Redesigning a minibinder for a HicA family toxin

The target is a type II toxin-antitoxin system HicA family toxin from a Saprospiraceae bacterium.

Target sequence: MSNKEKANIKTLVGEIHSLGYRVIFEKGNFQSGHCIVLDRKVIVINKFLSDKVKVLTLKDLLYQIRKEESGRGKFSVPN

Starting binder: GKLIRVEVFVLEDKGKYTVILDAEDREDDEDSEESYSAVVDSKDEIIKEAEKLAKKYIKATGYKIEKKPTDVPNANYKGLKPLFTRRLYIRSLN

Backbone model:
Amino acid sequence: MSNKEKANIKTLVGEIHSLGYRVIFEKGNFQSGHCIVLDRKVIVINKFLSDKVKVLTLKDLLYQIRKEESGRGKFSVPN
Amino acid sequence: GKLIRVEVFVLEDKGKYTVILDAEDREDDEDSEESYSAVVDSKDEIIKEAEKLAKKYIKATGYKIEKKPTDVPNANYKGLKPLFTRRLYIRSLN
């Protein structure tokens, strides 16, 4: 039982939502563990990942999104 | 009611195809038991599976189709390669 990891997942998803992305968890046969639909700002996380791997994946995505926002990337302007 | 964009897209990995539904009003947390995805072994099954997922979502929401499904260009992705995107619009009840 991993209440700490579950709470961490919820917090990370909330932070990603605040940056304009939606996160969905789906069952699939994709080995990379996730995909990003850039023009929809949607992140799909493989539901079969362990809670620990989900947390690591979400942390990395959040870092990448924030890096794009603070850097010279072509980050879309929020409404 | 609100007009809601629904998209079904297909990700290919190692000869298998994951068909996934997304919708603008879709909220999903990690604990959700609802699933709008399927894995198929053949390109021939993709359209039929996409139609099944769309019907499942419409039935679950009770919303009505407003604009019929059309194929649209895939967007850029990180991770898996998208093969196919089909878009429809539904309208919320209120």
């Amino acid at each position: 039982m991993s209440n700490k990891e579950k709470a961490n997942i919820k917090t990370l998803v909330g932070e990603i939502h605040s940056l304009g992305y939606r996160v969905i968890f789906e069952k699939g046969n994709f080995q990379s563990g996730h995909c990003i639909v850039l023009d929809r700002k949607v992140i799909v996380i493989n539901k079969f990942l362990s809670d620990k791997v989900k947390v690591l994946t979400l942390k990395d995505l959040l870092y990448q999104i924030r890096k794009e926002e603070s850097g010279r990337g072509k980050f879309s302007v929020p409404n | 009611g609100k007009l809601i964009r629904v998209e079904v897209f297909v990700l290919e990995d190692k000869g298998k195809y994951t068909v996934i539904l997304d919708a603008e009003d879709r909220e999903d947390d990690e604990d959700s038991e609802e699933s709008y995805s399927a894995v198929v072994d053949s390109k021939d099954e993709i359209i039929k599976e996409a139609e099944k997922l769309a019907k499942k979502y419409i039935k679950a929401t009770g919303y009505k189709i407003e604009k019929k499904p059309t194929d649209v260009p895939n967007a850029n992705y990180k991770g898996l390669k998208p093969l196919f995107t089909r878009r429809l619009y539904i309208r919320s009840l209120n």

All structures and binding changes here are computed predictions, not lab measurements.

1. Problem: The starting binder is our first parent, the design to beat. Its Glu7 forms a salt bridge with target Arg40, and its Leu80 rests against target Phe30. After Glu7→Leu/Leu80→Asn, does predicted binding go down? Solution: No, it goes up, and this design becomes the parent. Leu7 lies against the target's Val37, Leu38 and Arg40, while Asn80 hydrogen-bonds to the backbone at Gln31 and His34. A nonpolar strand residue and a polar loop residue may each suit their surroundings better, but their contributions cannot be separated.

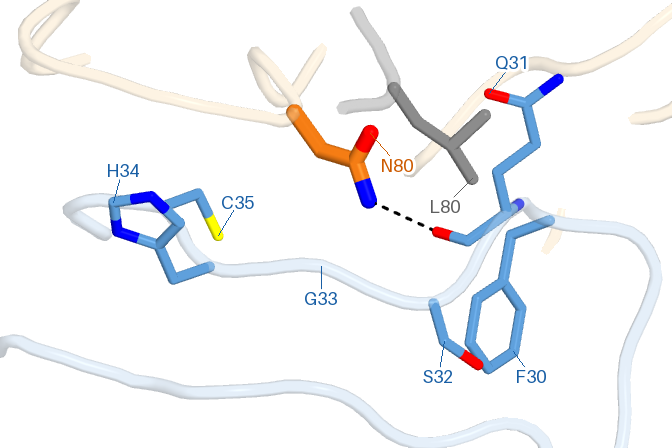
Leu80→Asn near target Gln31, His34 and Cys35, with the old side chain gray, the new one orange and target residues blue. The close-ups each come from a single predicted structure, whose polar contacts are dashed; only those that persist from model to model count as bonds in the text.

2. Problem: Binder Leu11 touches target Phe30 and Val44, and binder Glu30 pairs with target Lys6 and Lys54. What would you expect from Leu11→Tyr/Glu30→Tyr? Solution: Expect weaker binding, so the parent stays. Tyr11 keeps Phe30 but loses Val44, and Tyr30 trades the salt bridges for hydrogen bonds to target Asp51 and Lys54. Either the poorer packing or the lost charge could be responsible.

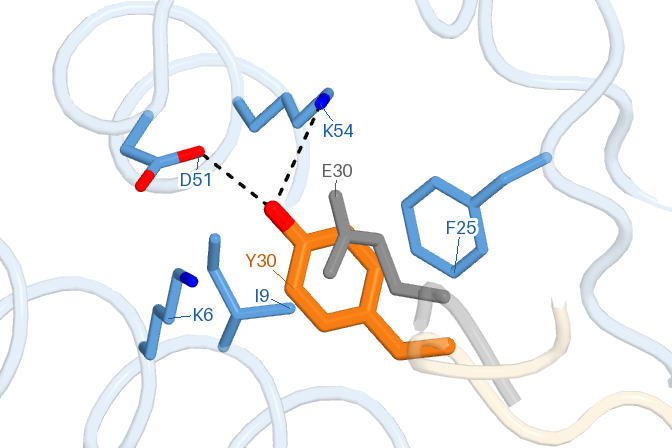
Glu30→Tyr among target Lys6, Ile9, Phe25, Asp51 and Lys54.

3. Problem: Binder Ala23 makes a backbone hydrogen bond to target Arg22, and binder Lys78 sits near the like-charged target Arg72. In what direction, if any, would Ala23→Tyr/Lys78→Tyr move binding? Solution: The prediction stays about level, and neither mutation is kept. Tyr78 meets target His34, but Tyr23 only grazes Arg22 and Arg40, without the backbone bond. Gains and losses may cancel.

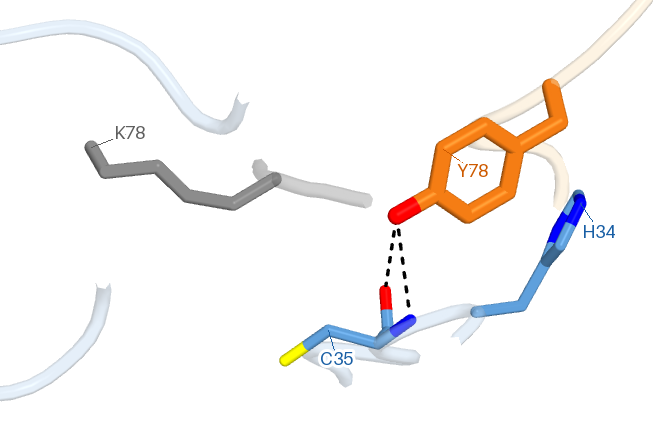
Lys78→Tyr near target His34 and Cys35, with the old binder laid onto the new pose.

4. Problem: Tyr77, in a binder loop, leans on target Ile36. Does Tyr77→Arg push affinity up or down? Solution: Neither, the prediction suggests, and the parent is unchanged. Arg77 hardly reaches Ile36, so the ring's contact there seems to contribute little.

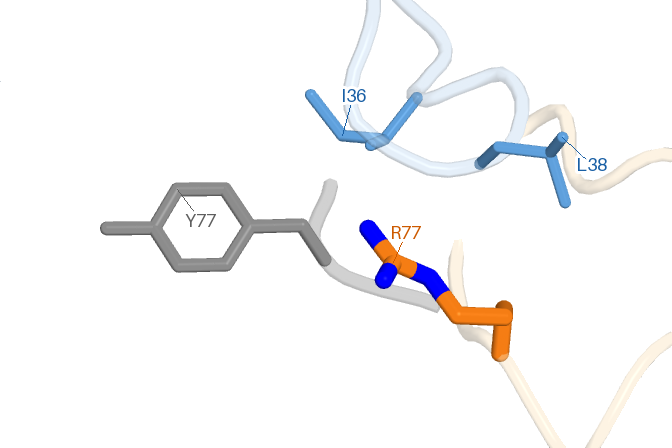
Tyr77→Arg beside target Ile36 and Leu38, with the old binder laid onto the new pose.

5. Problem: Phe9, on the binder's first strand, contacts target Ile24, Val37 and Val44. What's the likely effect of Phe9→Met? Solution: A predicted loss in binding, so Phe9 stays. Met9 only brushes the target, and neighboring binder Leu11 loses Val44. A broad, rigid ring probably fills this hydrophobic patch better than a slim, flexible chain.

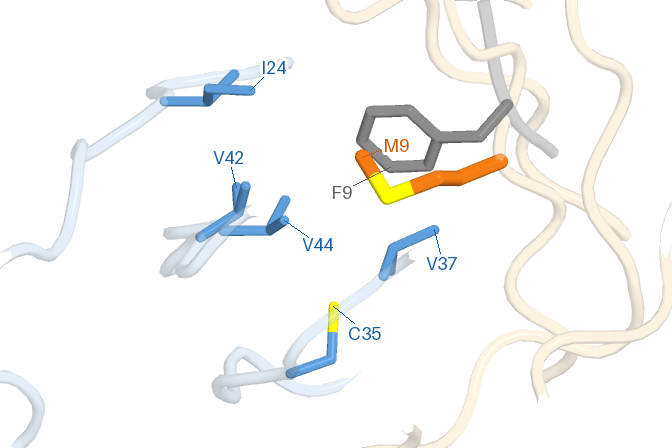
Phe9→Met facing target Ile24, Cys35, Val37, Val42 and Val44.

6. Problem: Binder Leu7 covers target Val37, Leu38 and Arg40, while binder Tyr36 bonds to target Glu26 through its backbone. Does binding fall after Leu7→Asp/Tyr36→Phe? Solution: Yes, it is predicted to fall, and the pair is dropped. Phe36 preserves the backbone bond. Asp7 gains a salt bridge with Arg40 but gives up Val37 and Leu38, hinting that nonpolar contact is worth more here than charge pairing.

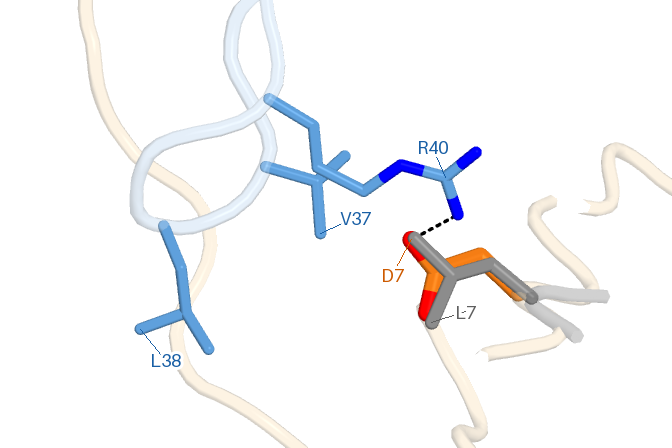
Leu7→Asp beside target Val37, Leu38 and Arg40.

7. Problem: Asp28, in a binder loop, hydrogen-bonds to target His17 and touches Val23. What should we expect of Asp28→Tyr? Solution: Expect stronger binding, which makes this design the new parent. Tyr28 settles against target Ile24 and Phe25, and binder Asp31 takes over the salt bridge to target Lys6 from Glu30. The ring probably suits this hydrophobic stretch of strand better than a small acid does.

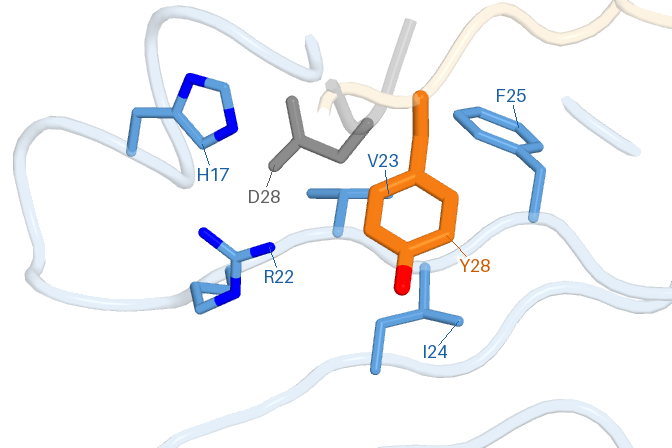
Asp28→Tyr near target His17, Val23, Ile24 and Phe25.

8. Problem: Binder Glu24 has a salt bridge with target Arg40 and a backbone hydrogen bond to Arg22. Which way, if any, would Glu24→Met move binding? Solution: Sharply downward in the prediction, so Glu24 remains. Met24 touches both arginines but makes neither polar interaction. This positively charged spot appears to need an acidic partner.

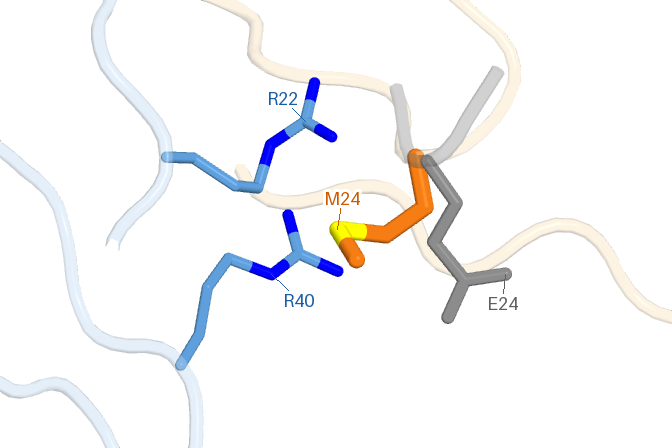
Glu24→Met with target Arg22 and Arg40.

9. Problem: Binder Arg5 pairs with target Asp39 and makes a backbone hydrogen bond to Arg40. Binder Ile20 touches target Glu26 and Phe30. Would Arg5→Leu/Ile20→Thr raise or lower affinity? Solution: The computed affinity drops a long way, and the parent stands. Leu5 merely rests on Arg40, and the smaller Thr20 makes only glancing contact. The design loses both a charge pair and some packing, and either could matter.

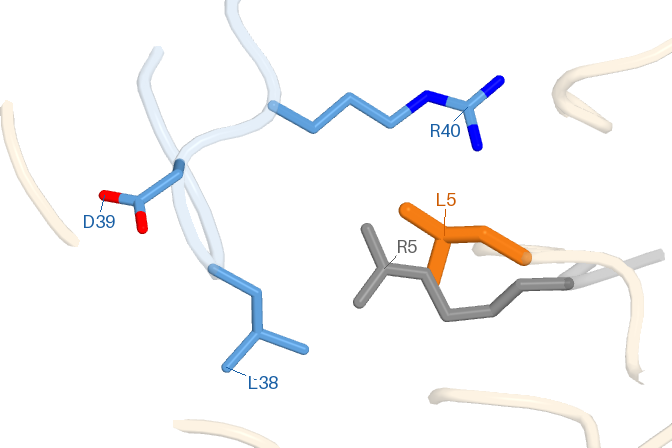
Arg5→Leu near target Leu38, Asp39 and Arg40.

10. Problem: Binder Leu7 sits against target Val37, Leu38 and Arg40, and binder Glu24 engages Arg22 and Arg40. What is Leu7→Gly/Glu24→Gln likely to do? Solution: A large loss in binding is predicted, and both mutations are discarded. Gly7 has no side chain to pack, and neutral Gln24 cannot form the salt bridge. Binder Arg5 also loses its bonds to Asp39 and Arg40. This fits the earlier results at both positions, without showing which costs more.

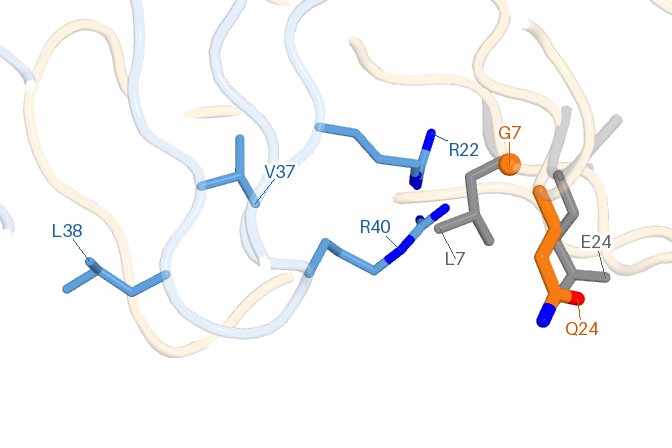
Leu7→Gly/Glu24→Gln with target Arg22, Val37, Leu38 and Arg40.

11. Problem: Leu3, on the binder's first strand, has no stable contact with the target. Does binding go down after Leu3→Phe? Solution: Yes, predicted binding falls steeply, so Leu3 is retained. Phe3 does not engage the target either, and only the contact between binder Val39 and target Asn29 disappears. The contacts do not explain a drop this large.

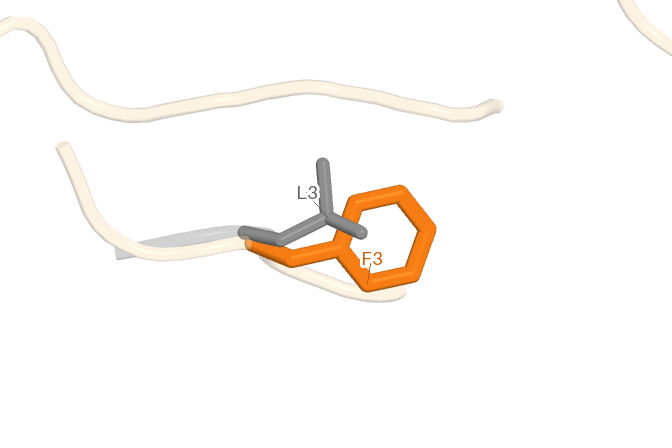
Leu3→Phe, with no target residue close enough to be drawn.

12. Problem: Binder Arg26 forms a salt bridge with target Glu26, and binder Ser37 hydrogen-bonds to that same glutamate and to the Lys27 backbone. What would you expect with Arg26→Gln/Ser37→Glu? Solution: Expect much weaker binding, leaving the parent in place. Gln26 keeps a backbone bond to target Arg22 but loses the salt bridge, while Glu37 loses the serine's hydrogen bonds and brings a negative charge close to Glu26. That glutamate probably trades its partners for repulsion.

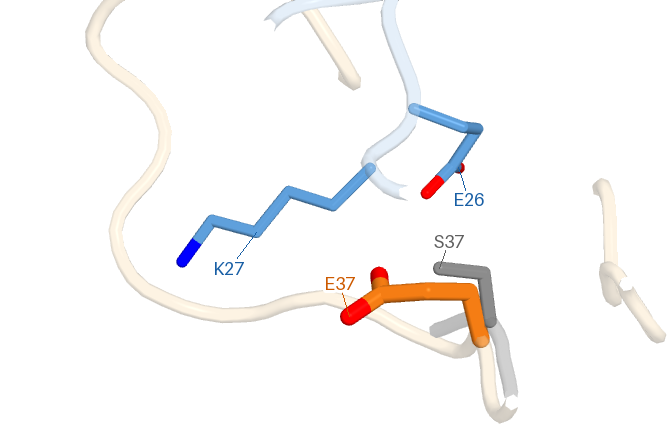
Ser37→Glu next to target Glu26 and Lys27.

13. Problem: Lys16, on the binder's second strand, touches target Asn29. Where, if anywhere, would Lys16→Glu take binding? Solution: The prediction hardly moves, and Lys16 is kept. Glu16 holds the contact and adds a hydrogen bond to Asn29. Since asparagine is neutral, either charge seems acceptable beside it.

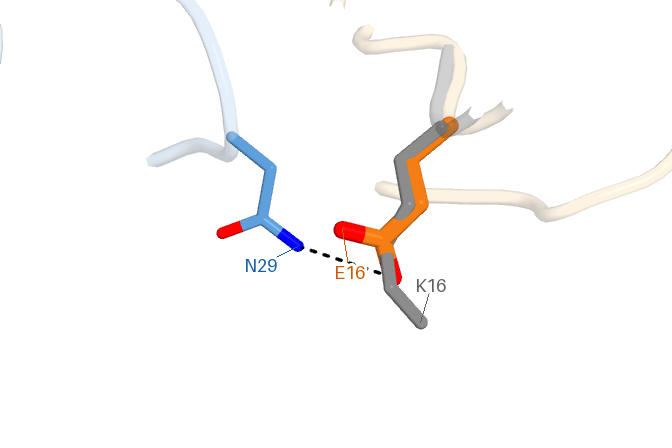
Lys16→Glu beside target Asn29.

14. Problem: Binder Tyr36 has its backbone bond to target Glu26, and binder Lys81 just grazes target Cys35. Does Tyr36→Phe/Lys81→Pro send affinity up or down? Solution: Neither, as modelled, so the parent carries on. Phe36 keeps the backbone bond, and Pro81 makes no lasting contact. The tyrosine hydroxyl looks dispensable, which points to Leu7→Asp as the likelier cause of the loss in design 6.

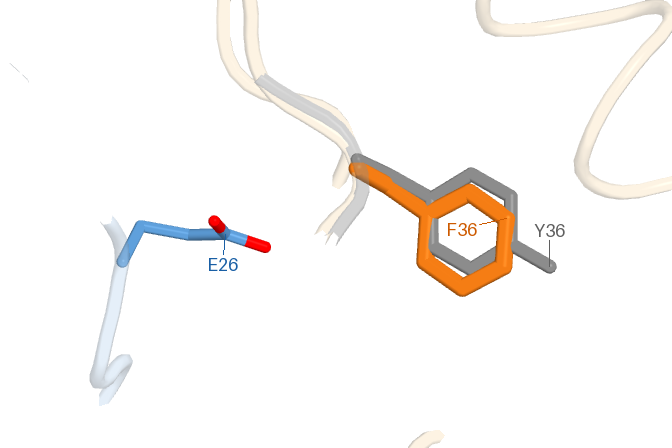
Tyr36→Phe beside target Glu26.

15. Problem: Binder Arg5 bonds with target Asp39 and Arg40, and in this parent binder Asn80 lightly skims the target from Gln31 to Ile36. What's the likely result of Arg5→Tyr/Asn80→Phe? Solution: A predicted loss in binding, and neither mutation goes forward. Tyr5 hydrogen-bonds to the Leu38 backbone, and Phe80 meets Gly33 and makes a backbone bond with His34. As in design 9, however, the Asp39 salt bridge is gone. That may be the cost, though the bulk at position 80 could also contribute.

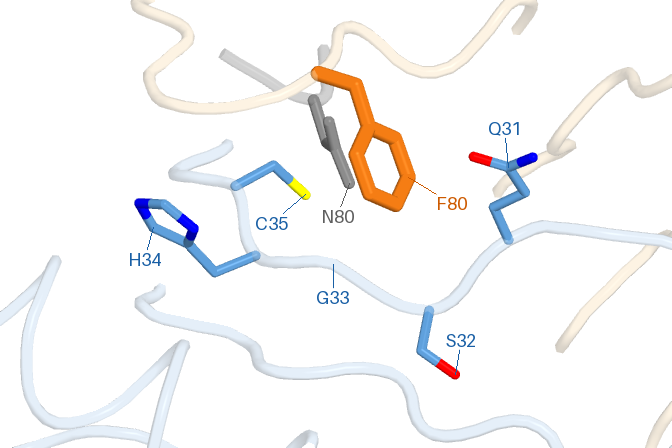
Asn80→Phe along target Gln31, Ser32, Gly33, His34 and Cys35.

16. Problem: Ala75, in a binder loop, makes no consistent contact with the target. After Ala75→Ser, does binding decline? Solution: No, it is predicted to rise, and this design takes over as parent. Ser75 hydrogen-bonds to the backbone of target Leu38, with no other contacts changing. The hydroxyl probably secures the loop while adding very little bulk.

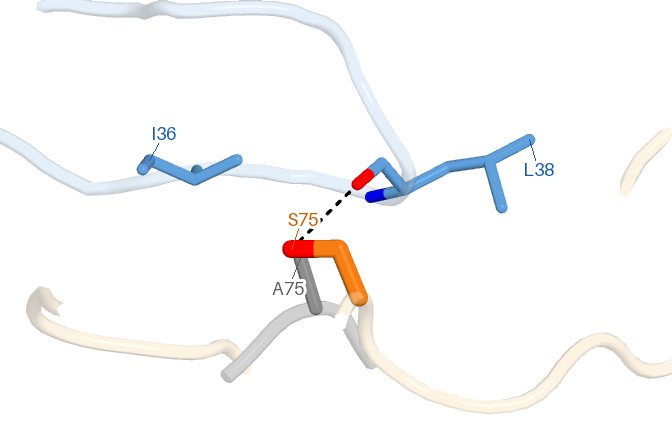
Ala75→Ser near target Ile36 and Leu38.

17. Problem: Binder Arg26 pairs with target Glu26 and has a backbone bond to target Arg22. What would you expect from Arg26→Gly? Solution: Expect weaker binding, so Arg26 stays. The backbone bond survives, but the salt bridge goes, as it did with glutamine in design 12. The positive charge probably matters, and glycine may also loosen the loop.

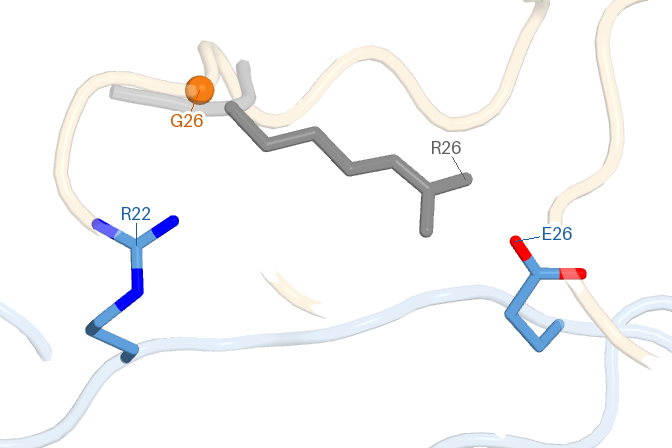
Arg26→Gly with target Arg22 and Glu26.

18. Problem: Binder Lys81 lightly brushes target Cys35 and Ile36. In which direction, if any, would Lys81→Phe shift binding? Solution: Downward, by the prediction, and the mutation is dropped. Phe81 finds no steady partner, while neighboring binder Asn80 loses its hold on target His34, Cys35 and Ile36. Proline was tolerated here in an earlier parent, so the bulky ring is a likelier culprit than the missing lysine.

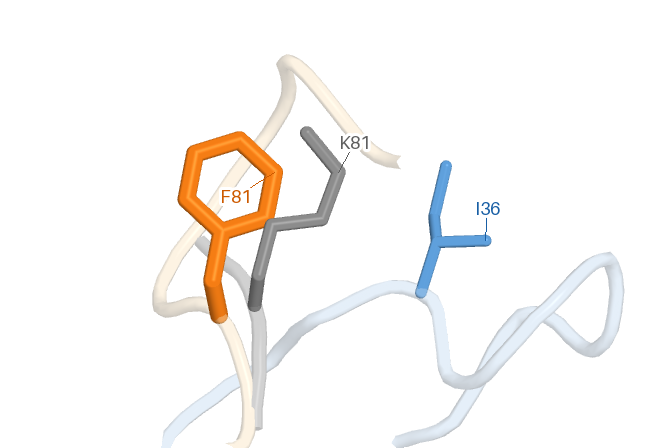
Lys81→Phe near target Ile36.

The best design overall is design 16, which carries Glu7→Leu/Asp28→Tyr/Ala75→Ser/Leu80→Asn. It is predicted to bind far better than the starting binder, with a confidently modelled interface.

Final binder: GKLIRVLVFVLEDKGKYTVILDAEDREYDEDSEESYSAVVDSKDEIIKEAEKLAKKYIKATGYKIEKKPTDVPNSNYKGNKPLFTRRLYIRSLN

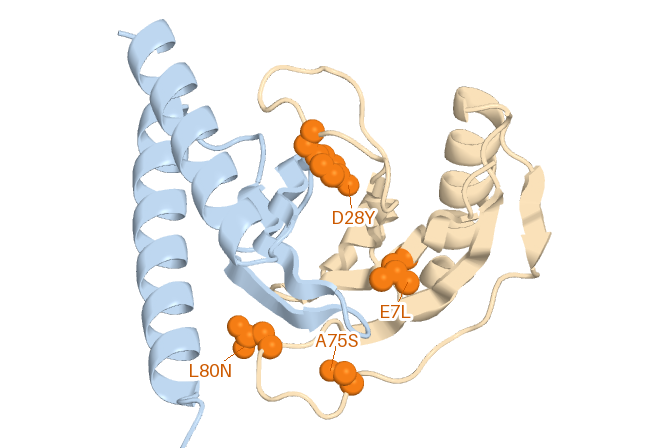
The whole final complex, with the target pale blue, the binder pale orange and the side chains that differ from the start as orange spheres.

So what does this target want? The predictions favor hydrophobic side chains against its strands: leucine at binder position 7 for target Val37 and Leu38, phenylalanine at 9 for Ile24, Val37 and Val44, and tyrosine at 28 for Ile24 and Phe25. Around that packing, they favor matched charges, with binder Glu24 facing target Arg40 and binder Arg26 facing target Glu26. Small polar loop residues that reach the target's backbone also do well, most clearly Ser75.

Binder Arg5 (facing target Asp39), Leu11, Ile20, Glu30, Ser37 and Asn80 look worth keeping too, although each was changed only alongside another mutation. Positions 16, 36 and 77 seem more forgiving.

The predictions argue against thinning the side chains at binder positions 7 and 9, removing the charges at 24 and 26, or placing an acid beside target Glu26. They also disfavor phenylalanine at binder positions 3 and 81, where the ring finds no steady partner on the target.